The target is a Calx-beta domain-containing protein from a marine sediment metagenome.

Target sequence: MSQTSTEGREVRDVASVPMGLKVAKYTINGGKTRNGDNLFLSDTTVILDGPPLIAGDLILNVVTDCEEVFGDADSGDNTTLNIRFNDGSTQTDIVAATSIGGAPYSTVSRVLSIQDFATAGDWLKLTLPTRVEVVVGNDQNIDDGLMHVYVFYVSPKG

Starting nanobody, numbered sequentially rather than by an antibody scheme: QVQLVESGGGLAQAGGSLRLSCAASGRPISLYIMAWFRQPPGKEREFVAAGGGSGGGTYYADSVKGRFTISRDNAKNTVYLQMNSLKPEDTAVYYCAAGMVLGGNKEKFYDYWGQGTQVTVSS

The predicted pose of the binder on its target:
């Protein structure tokens, strides 16, 4: 219940609104396609299916959960994946372009993938509708791997 | 669900120009790969152009490269196809589509489709 405090600060609407952590889940399935086709082709961009993120959402944390190790078509494991937010204007990395032969793609693991918000001093606040996407480097098609990307956030609407 | 409605089709002379529009509603186009396909008379529907928006590339079928330009206006939630130097073989029903894979030039990579707009190019 909101009320005016004895110190004069306004607590009413913020204190009375349920403030819950929300989680958006996105999945990168390196060997699966909608109809048996591989989606993660060399030199392409794949928009991940998941809940829409809207203007005003405050991104607190991102966790990558690699359930199956990634591989590419010739087993060299040199192909890069860049996982990022894209709001139609600006792209913000979750995982910078990184070879699938390394973390977070090369072992079954959960990796906290915090952008360096500490350098800016703040969590990422979205200003536009935002998609999560993967950019596949110009090398080989991805043909193996399974990862979930969990985006933890607070929405101004509760 | 995004809904797509094409407009701007019609009759053009060879060498002329047309600009097709695809108005989207339900969701922002900035969340999608947007593409144009076309179906010439008596033929299968074929890829024309696709774009990923900011930070993404554009792709064109060889038959239209250099003549057609895909673009978008996120504020108006609208995708465009600028068609220059039109040829009779460009005659087709043009479809706007939305999907998730930029390098996908096949219909199966696109989940949402408009009803189409007829373009007829006379010689």

All structures and binding outcomes here are computed predictions, with no experiments behind them.

## Step 1: L31Y

The L31Y variant, modelled against the target, showed a loss in predicted affinity. In the binder's CDR1, L31 lay against target residues P129, T130 and R131. Tyrosine kept those contacts, reached P52 and hydrogen-bonded to the backbone of L53, while the binder's F109 lost touch with target D37. The local gains do not explain the decline. The starting design remained the parent, the best design so far.

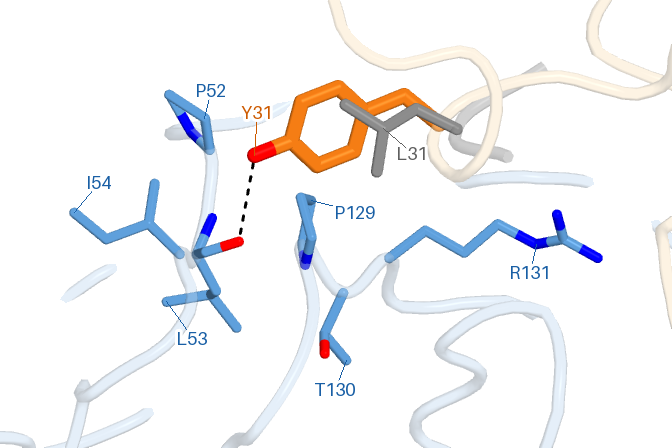
L31Y, with the old side chain in gray, the new one in orange and target residues, including P52, L53 and P129, in blue. In every panel, a dashed line is a polar contact in that particular model; a bond that most other predictions lack is treated as absent in the text.

## Step 2: L31Y, S54V and D111Y

In this binder, L31Y, S54V and D111Y together sharply reduced predicted binding, and the variant could not be placed reliably on the target. In the parent, CDR2's S54 hydrogen-bonded to target N86, S89 and Q91, and CDR3's D111 formed a salt bridge with target R34. Losing that charge pair may have hurt, but this step could not separate the mutations.

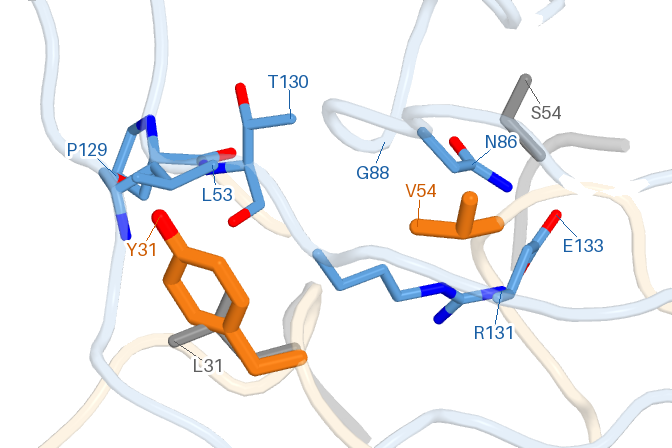
S54V and L31Y overlaid on the parent's pose, near target L53, N86, G88 and R131.

## Step 3: F109D

For the F109D mutant, predicted binding was greatly diminished. The ring of F109 in CDR3 had rested against target D37 and L39, and no convincing complex emerged without it. Aspartate probably gave up hydrophobic contact with L39 while bringing a negative charge close to D37.

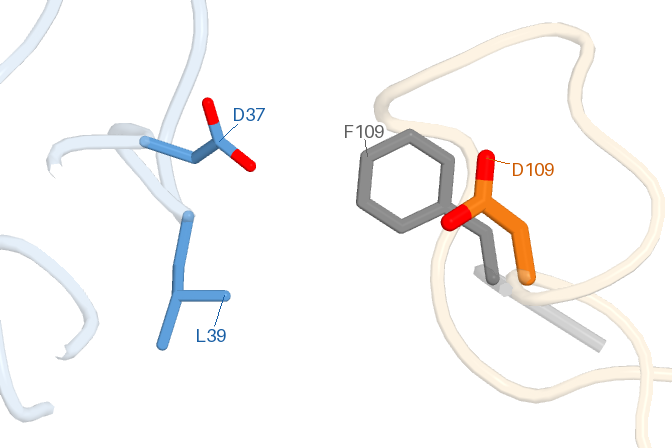
F109D beside target D37 and L39.

## Step 4: S54R

When S54R was introduced into the parent, predicted binding declined steeply. The small CDR2 serine had nestled against target G88 and S89, making hydrogen bonds in that region through both backbone and side chain. With arginine the binding mode became uncertain, suggesting that a long, charged side chain fits poorly against this target loop.

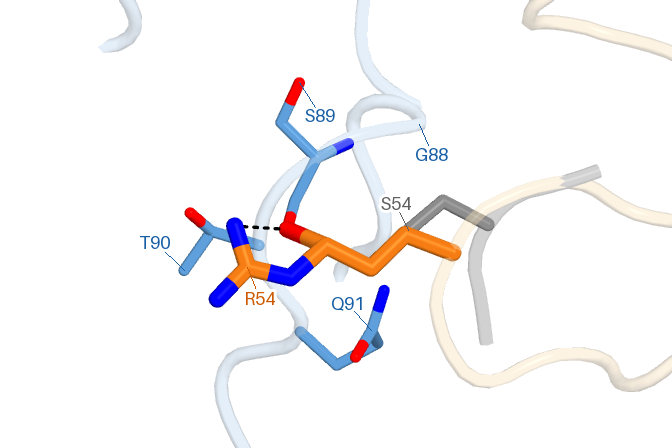
S54R next to target G88, S89, T90 and Q91.

## Step 5: G55E, M100I and F109N

The G55E, M100I and F109N mutations greatly reduced predicted affinity. In CDR2, E55 lost the backbone hydrogen bond that glycine had made to target R84. In CDR3, I100 preserved methionine's contacts with target I47, whereas N109 traded packing against target D37 and L39 for a backbone hydrogen bond to R34. The binder's L31 also slipped off target P129 and T130. Positions 55 and 109 look the likelier causes, though neither mutation was tested alone.

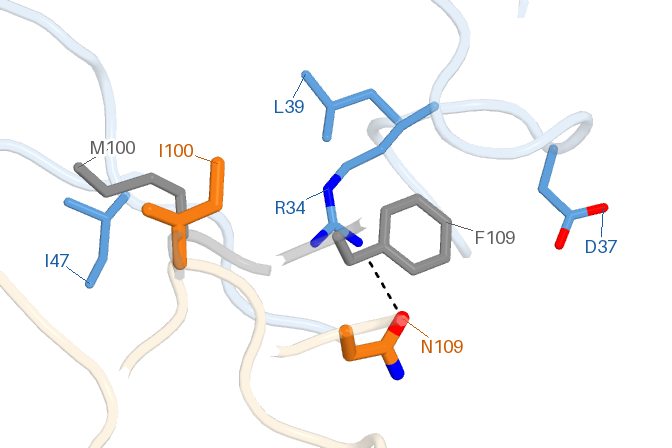
M100I and F109N with target R34, D37, L39 and I47.

## Step 6: S30A, Y32F and G52A

Between the parent and the variant carrying S30A, Y32F and G52A, neither was the clearly better predicted binder. Positions 30 in CDR1 and 52 in CDR2 bonded to target R131 through their backbones, which alanine could do too. F32 added a backbone hydrogen bond to R131, which Y32 had only grazed. The mutations were not carried forward.

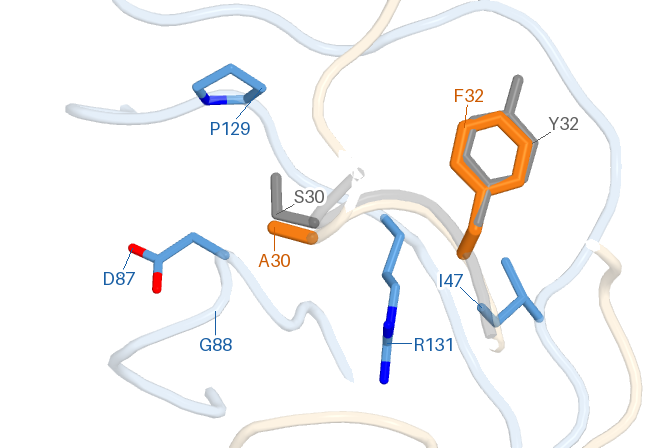
S30A and Y32F near target I47, D87, P129 and R131.

## Step 7: D111F

The D111F variant showed a large loss in computed affinity. It removed the CDR3 carboxylate that paired with target R34, and no dependable pose was found. Because this mutation came alone, it suggests that an aromatic ring is a poor substitute for a negative charge opposite that arginine.

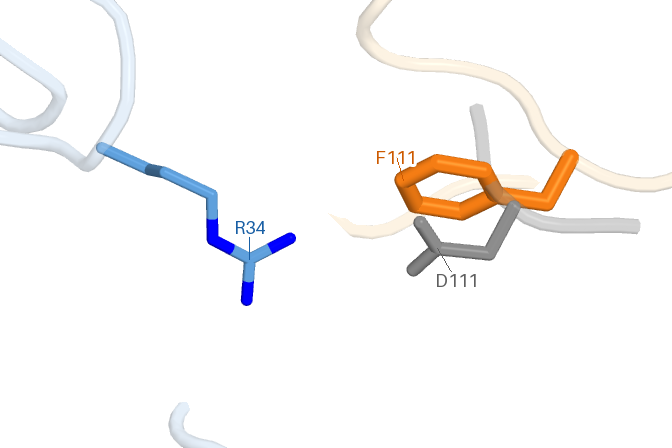
D111F opposite target R34.

## Step 8: L102Q

In this binder, L102Q strongly reduced predicted binding and left the placement unresolved. L102 in CDR3 had paired backbone to backbone with T45, in a target strand, and packed against it. Glutamine can make the same backbone bond, so its polar side chain was the likely problem.

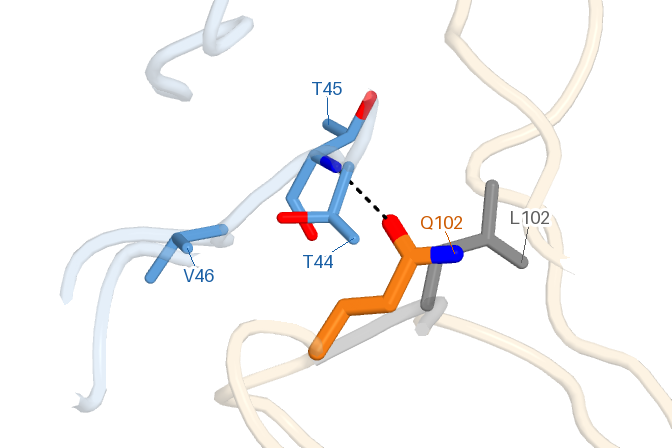
L102Q along target T44, T45 and V46.

## Step 9: L102A, G103L and F109L

For the mutant combining L102A, G103L and F109L, predicted binding was roughly preserved. CDR3 rearranged: A102 settled against target L39 and V46, L103 took over the backbone pairing with target T45, and V101 gained one with target I47. L109 only brushed target L39, and the binder's L31 and S54 lost some contacts. The new strand pairing may have offset those losses. The parent was kept.

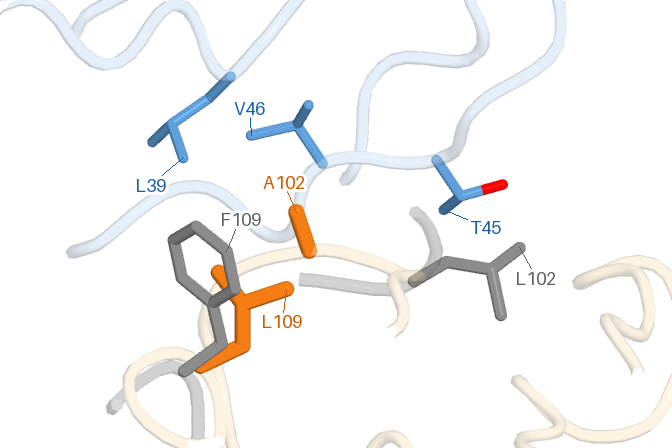
L102A and F109L near target L39, T45 and V46, with the parent overlaid on the variant's pose.

## Step 10: Y32R

When Y32R was introduced, predicted binding fell sharply. Both tyrosine and arginine at this CDR1 position made only glancing contact with target I47 and R131. Farther away, the binder's G103 lost its hydrogen bond to target T44, and F109 left target D37. A positive charge near R131, or the loss of a ring supporting the binder's loops, could be responsible, but the contacts do not settle it.

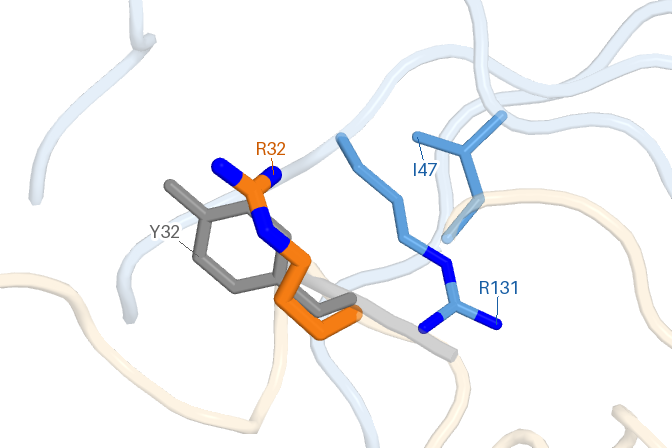
Y32R near target I47 and R131.

## Step 11: P28A, L31S and G52T

The P28A, L31S and G52T mutations cut predicted affinity severely, leaving no trustworthy model of the complex. In the parent, P28 and L31 both leaned on target P129, with L31 extending to T130 and R131. Shrinking both probably weakened that patch, and a branched threonine at 52 may have crowded target R131. Their separate effects are unknown.

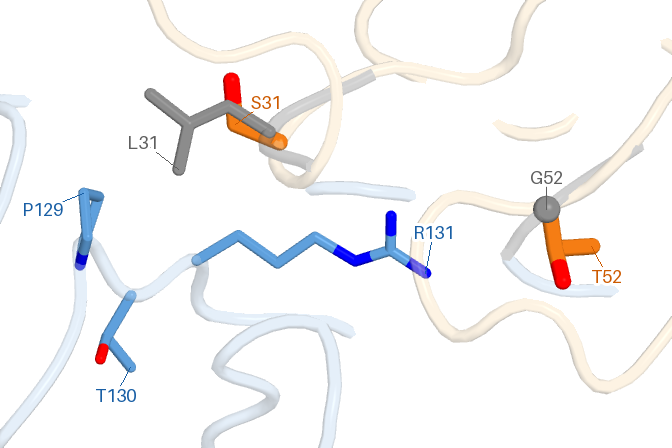
L31S and G52T overlaid on the parent's pose, beside target P129, T130 and R131.

## Step 12: G52R

Of the parent and the G52R variant, the parent was by far the better predicted binder. G52 had brought the CDR2 backbone within hydrogen-bonding distance of target R131, whereas the variant found no well-defined position. Alanine had been tolerated in step 6, so arginine's bulk and its positive charge beside R131 are plausible causes.

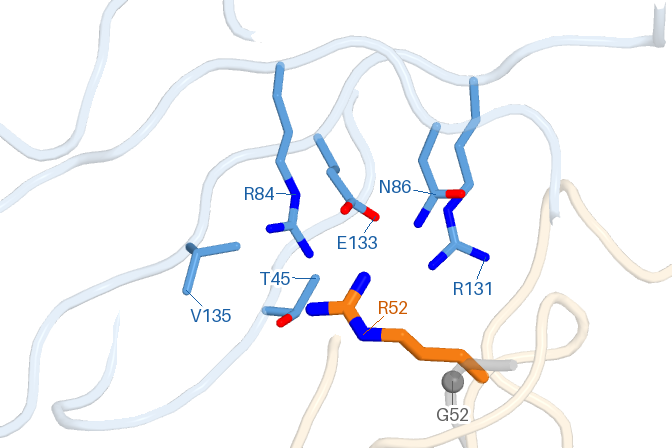
G52R overlaid on the parent's pose, among target R84, N86, R131 and E133.

## Step 13: G52S, M100S and G103N

The variant with G52S, M100S and G103N showed a large loss in predicted affinity and could not be positioned with confidence. The original residues had made backbone hydrogen bonds to target R131, I47 and T44, respectively. Serine would offer little of methionine's hydrophobic packing against I47, and replacing the glycines may have restricted the loops, but no single cause was isolated.

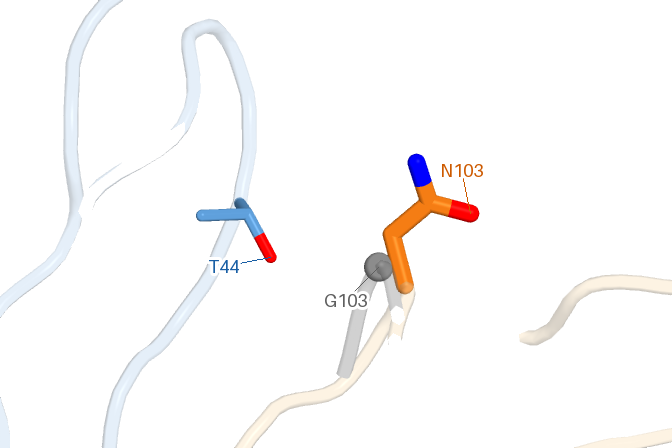
G103N overlaid on the parent's pose, next to target T44.

## Step 14: G55R, Y59W and F109L

In this binder, G55R, Y59W and F109L greatly reduced predicted binding, and the pose was uncertain. In CDR2, G55 had bonded to target R84, and Y59 to the backbone of target D43. Arginine would bring like charges together, and tryptophan lacks tyrosine's hydroxyl. F109L had been tolerated in step 9, though alongside a rearranged CDR3, so it could also have contributed.

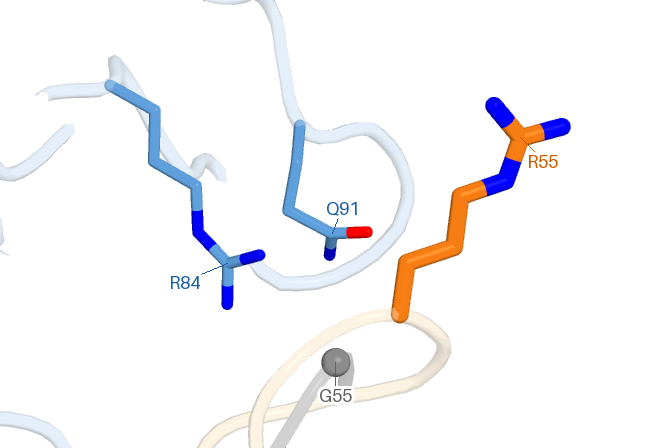
G55R near target R84 and Q91.

## Step 15: S30N, L31Y and K108S

For the mutant carrying S30N, L31Y and K108S, predicted binding was enhanced. In CDR1, N30 kept the backbone bond to target R131, touched P129 and added a hydrogen bond to the D87 backbone. Y31 spread across target P52, P129 and T130 and bonded to the L53 backbone. In CDR3, S108 gave up lysine's salt bridge with target D37 for contact with N35 and a backbone bond to R34.

Since L31Y alone had been unfavorable, its companions apparently either outweighed it or helped it fit. This variant became the parent.

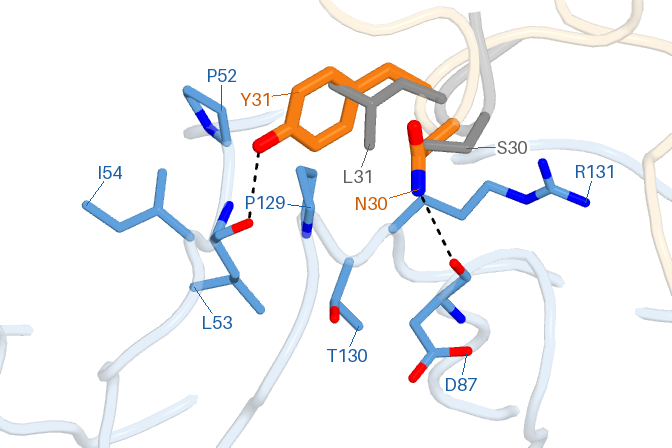
L31Y and S30N with target P52, L53, D87, P129 and R131.

## Step 16: S54V

When S54V was introduced into the new parent, predicted binding improved. S54 had been making backbone hydrogen bonds to target G88 and Q91. Valine kept the Q91 bond, exchanged the G88 bond for one to N86, and packed against G88 and S89. The binder's N30 shifted from target D87 to the N86 and G88 backbones, and G56 gained a bond to target T45.

A compact nonpolar side chain seems to suit this spot, although the same mutation had been part of the poor combination in step 2. S54V was carried forward.

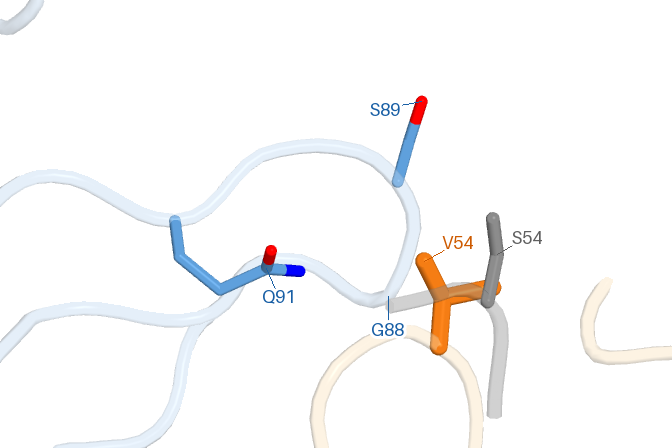
S54V against target G88, S89 and Q91.

## Step 17: Y32F, I33V and D111S

The Y32F, I33V and D111S mutations greatly reduced predicted affinity. F32 stayed at the fringe of the interface, the shorter V33 in CDR1 nearly lost target I47, and S111 made no lasting contact in place of the salt bridge to target R34. The binder's V101 also came off target L39. Step 7 makes D111S a strong suspect, though thinner hydrophobic packing may have added to the loss.

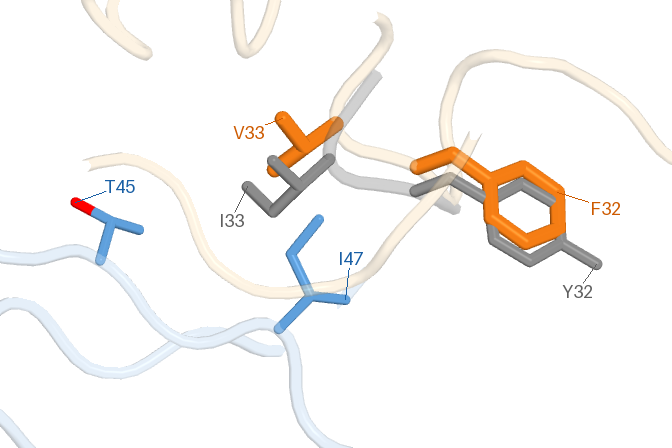
I33V and Y32F near target T45 and I47.

## Step 18: S108K

Of the parent and the S108K variant, the better predicted binder was the parent. Restoring lysine recovered the salt bridge with target D37 and added a hydrogen bond to the N35 backbone. Across the interface, however, the binder's N30 moved from target N86 and G88 back to D87, and V54 lost its bond to N86. Those shifts may have cost more than the charge pair returned. Serine stayed.

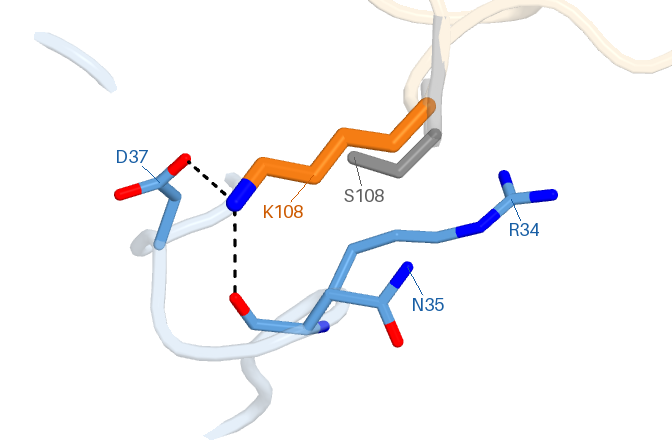
S108K beside target R34, N35 and D37.

## The final design

The best design came from step 16 and carried S30N, L31Y, S54V and K108S. It was predicted to bind far better than the starting nanobody, with a confidently modelled interface.

Final sequence: QVQLVESGGGLAQAGGSLRLSCAASGRPINYYIMAWFRQPPGKEREFVAAGGGVGGGTYYADSVKGRFTISRDNAKNTVYLQMNSLKPEDTAVYYCAAGMVLGGNKESFYDYWGQGTQVTVSS

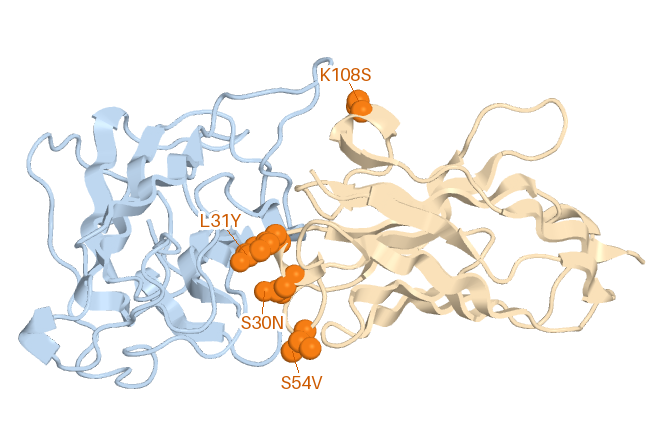
The final complex, with the target in pale blue, the binder in pale orange and the mutated side chains as orange spheres.

## What this target wants from a binder

The predictions favor a CDR3 that pairs its backbone with the target strand from T45 to I47 and covers it with nonpolar side chains. The binder's M100, V101 and L102 filled this role, supported by I33 against target I47 and F109 against target L39. An alternative nonpolar arrangement was tolerated, whereas glutamine at 102 or aspartate at 109 was very costly.

They also favor aspartate at binder position 111, opposite target R34, since every variant lacking it fared much worse. A salt bridge was not always an advantage, however. At 108, serine outperformed lysine, and in the final design the binder's K106 paired with target D37 instead.

In CDR1, the favored combination was N30, bonding to the target backbone around N86 and G88, with Y31 lying across target P52 and P129. Tyrosine was unfavorable on its own, so it is best copied along with N30 and S108. In CDR2, the predictions favor glycine or alanine at 52, a compact valine at 54 and keeping glycine at 55. Arginine is best avoided at binder positions 32, 52 and 54, and possibly 55, all of which face a region where the target already presents R84 and R131.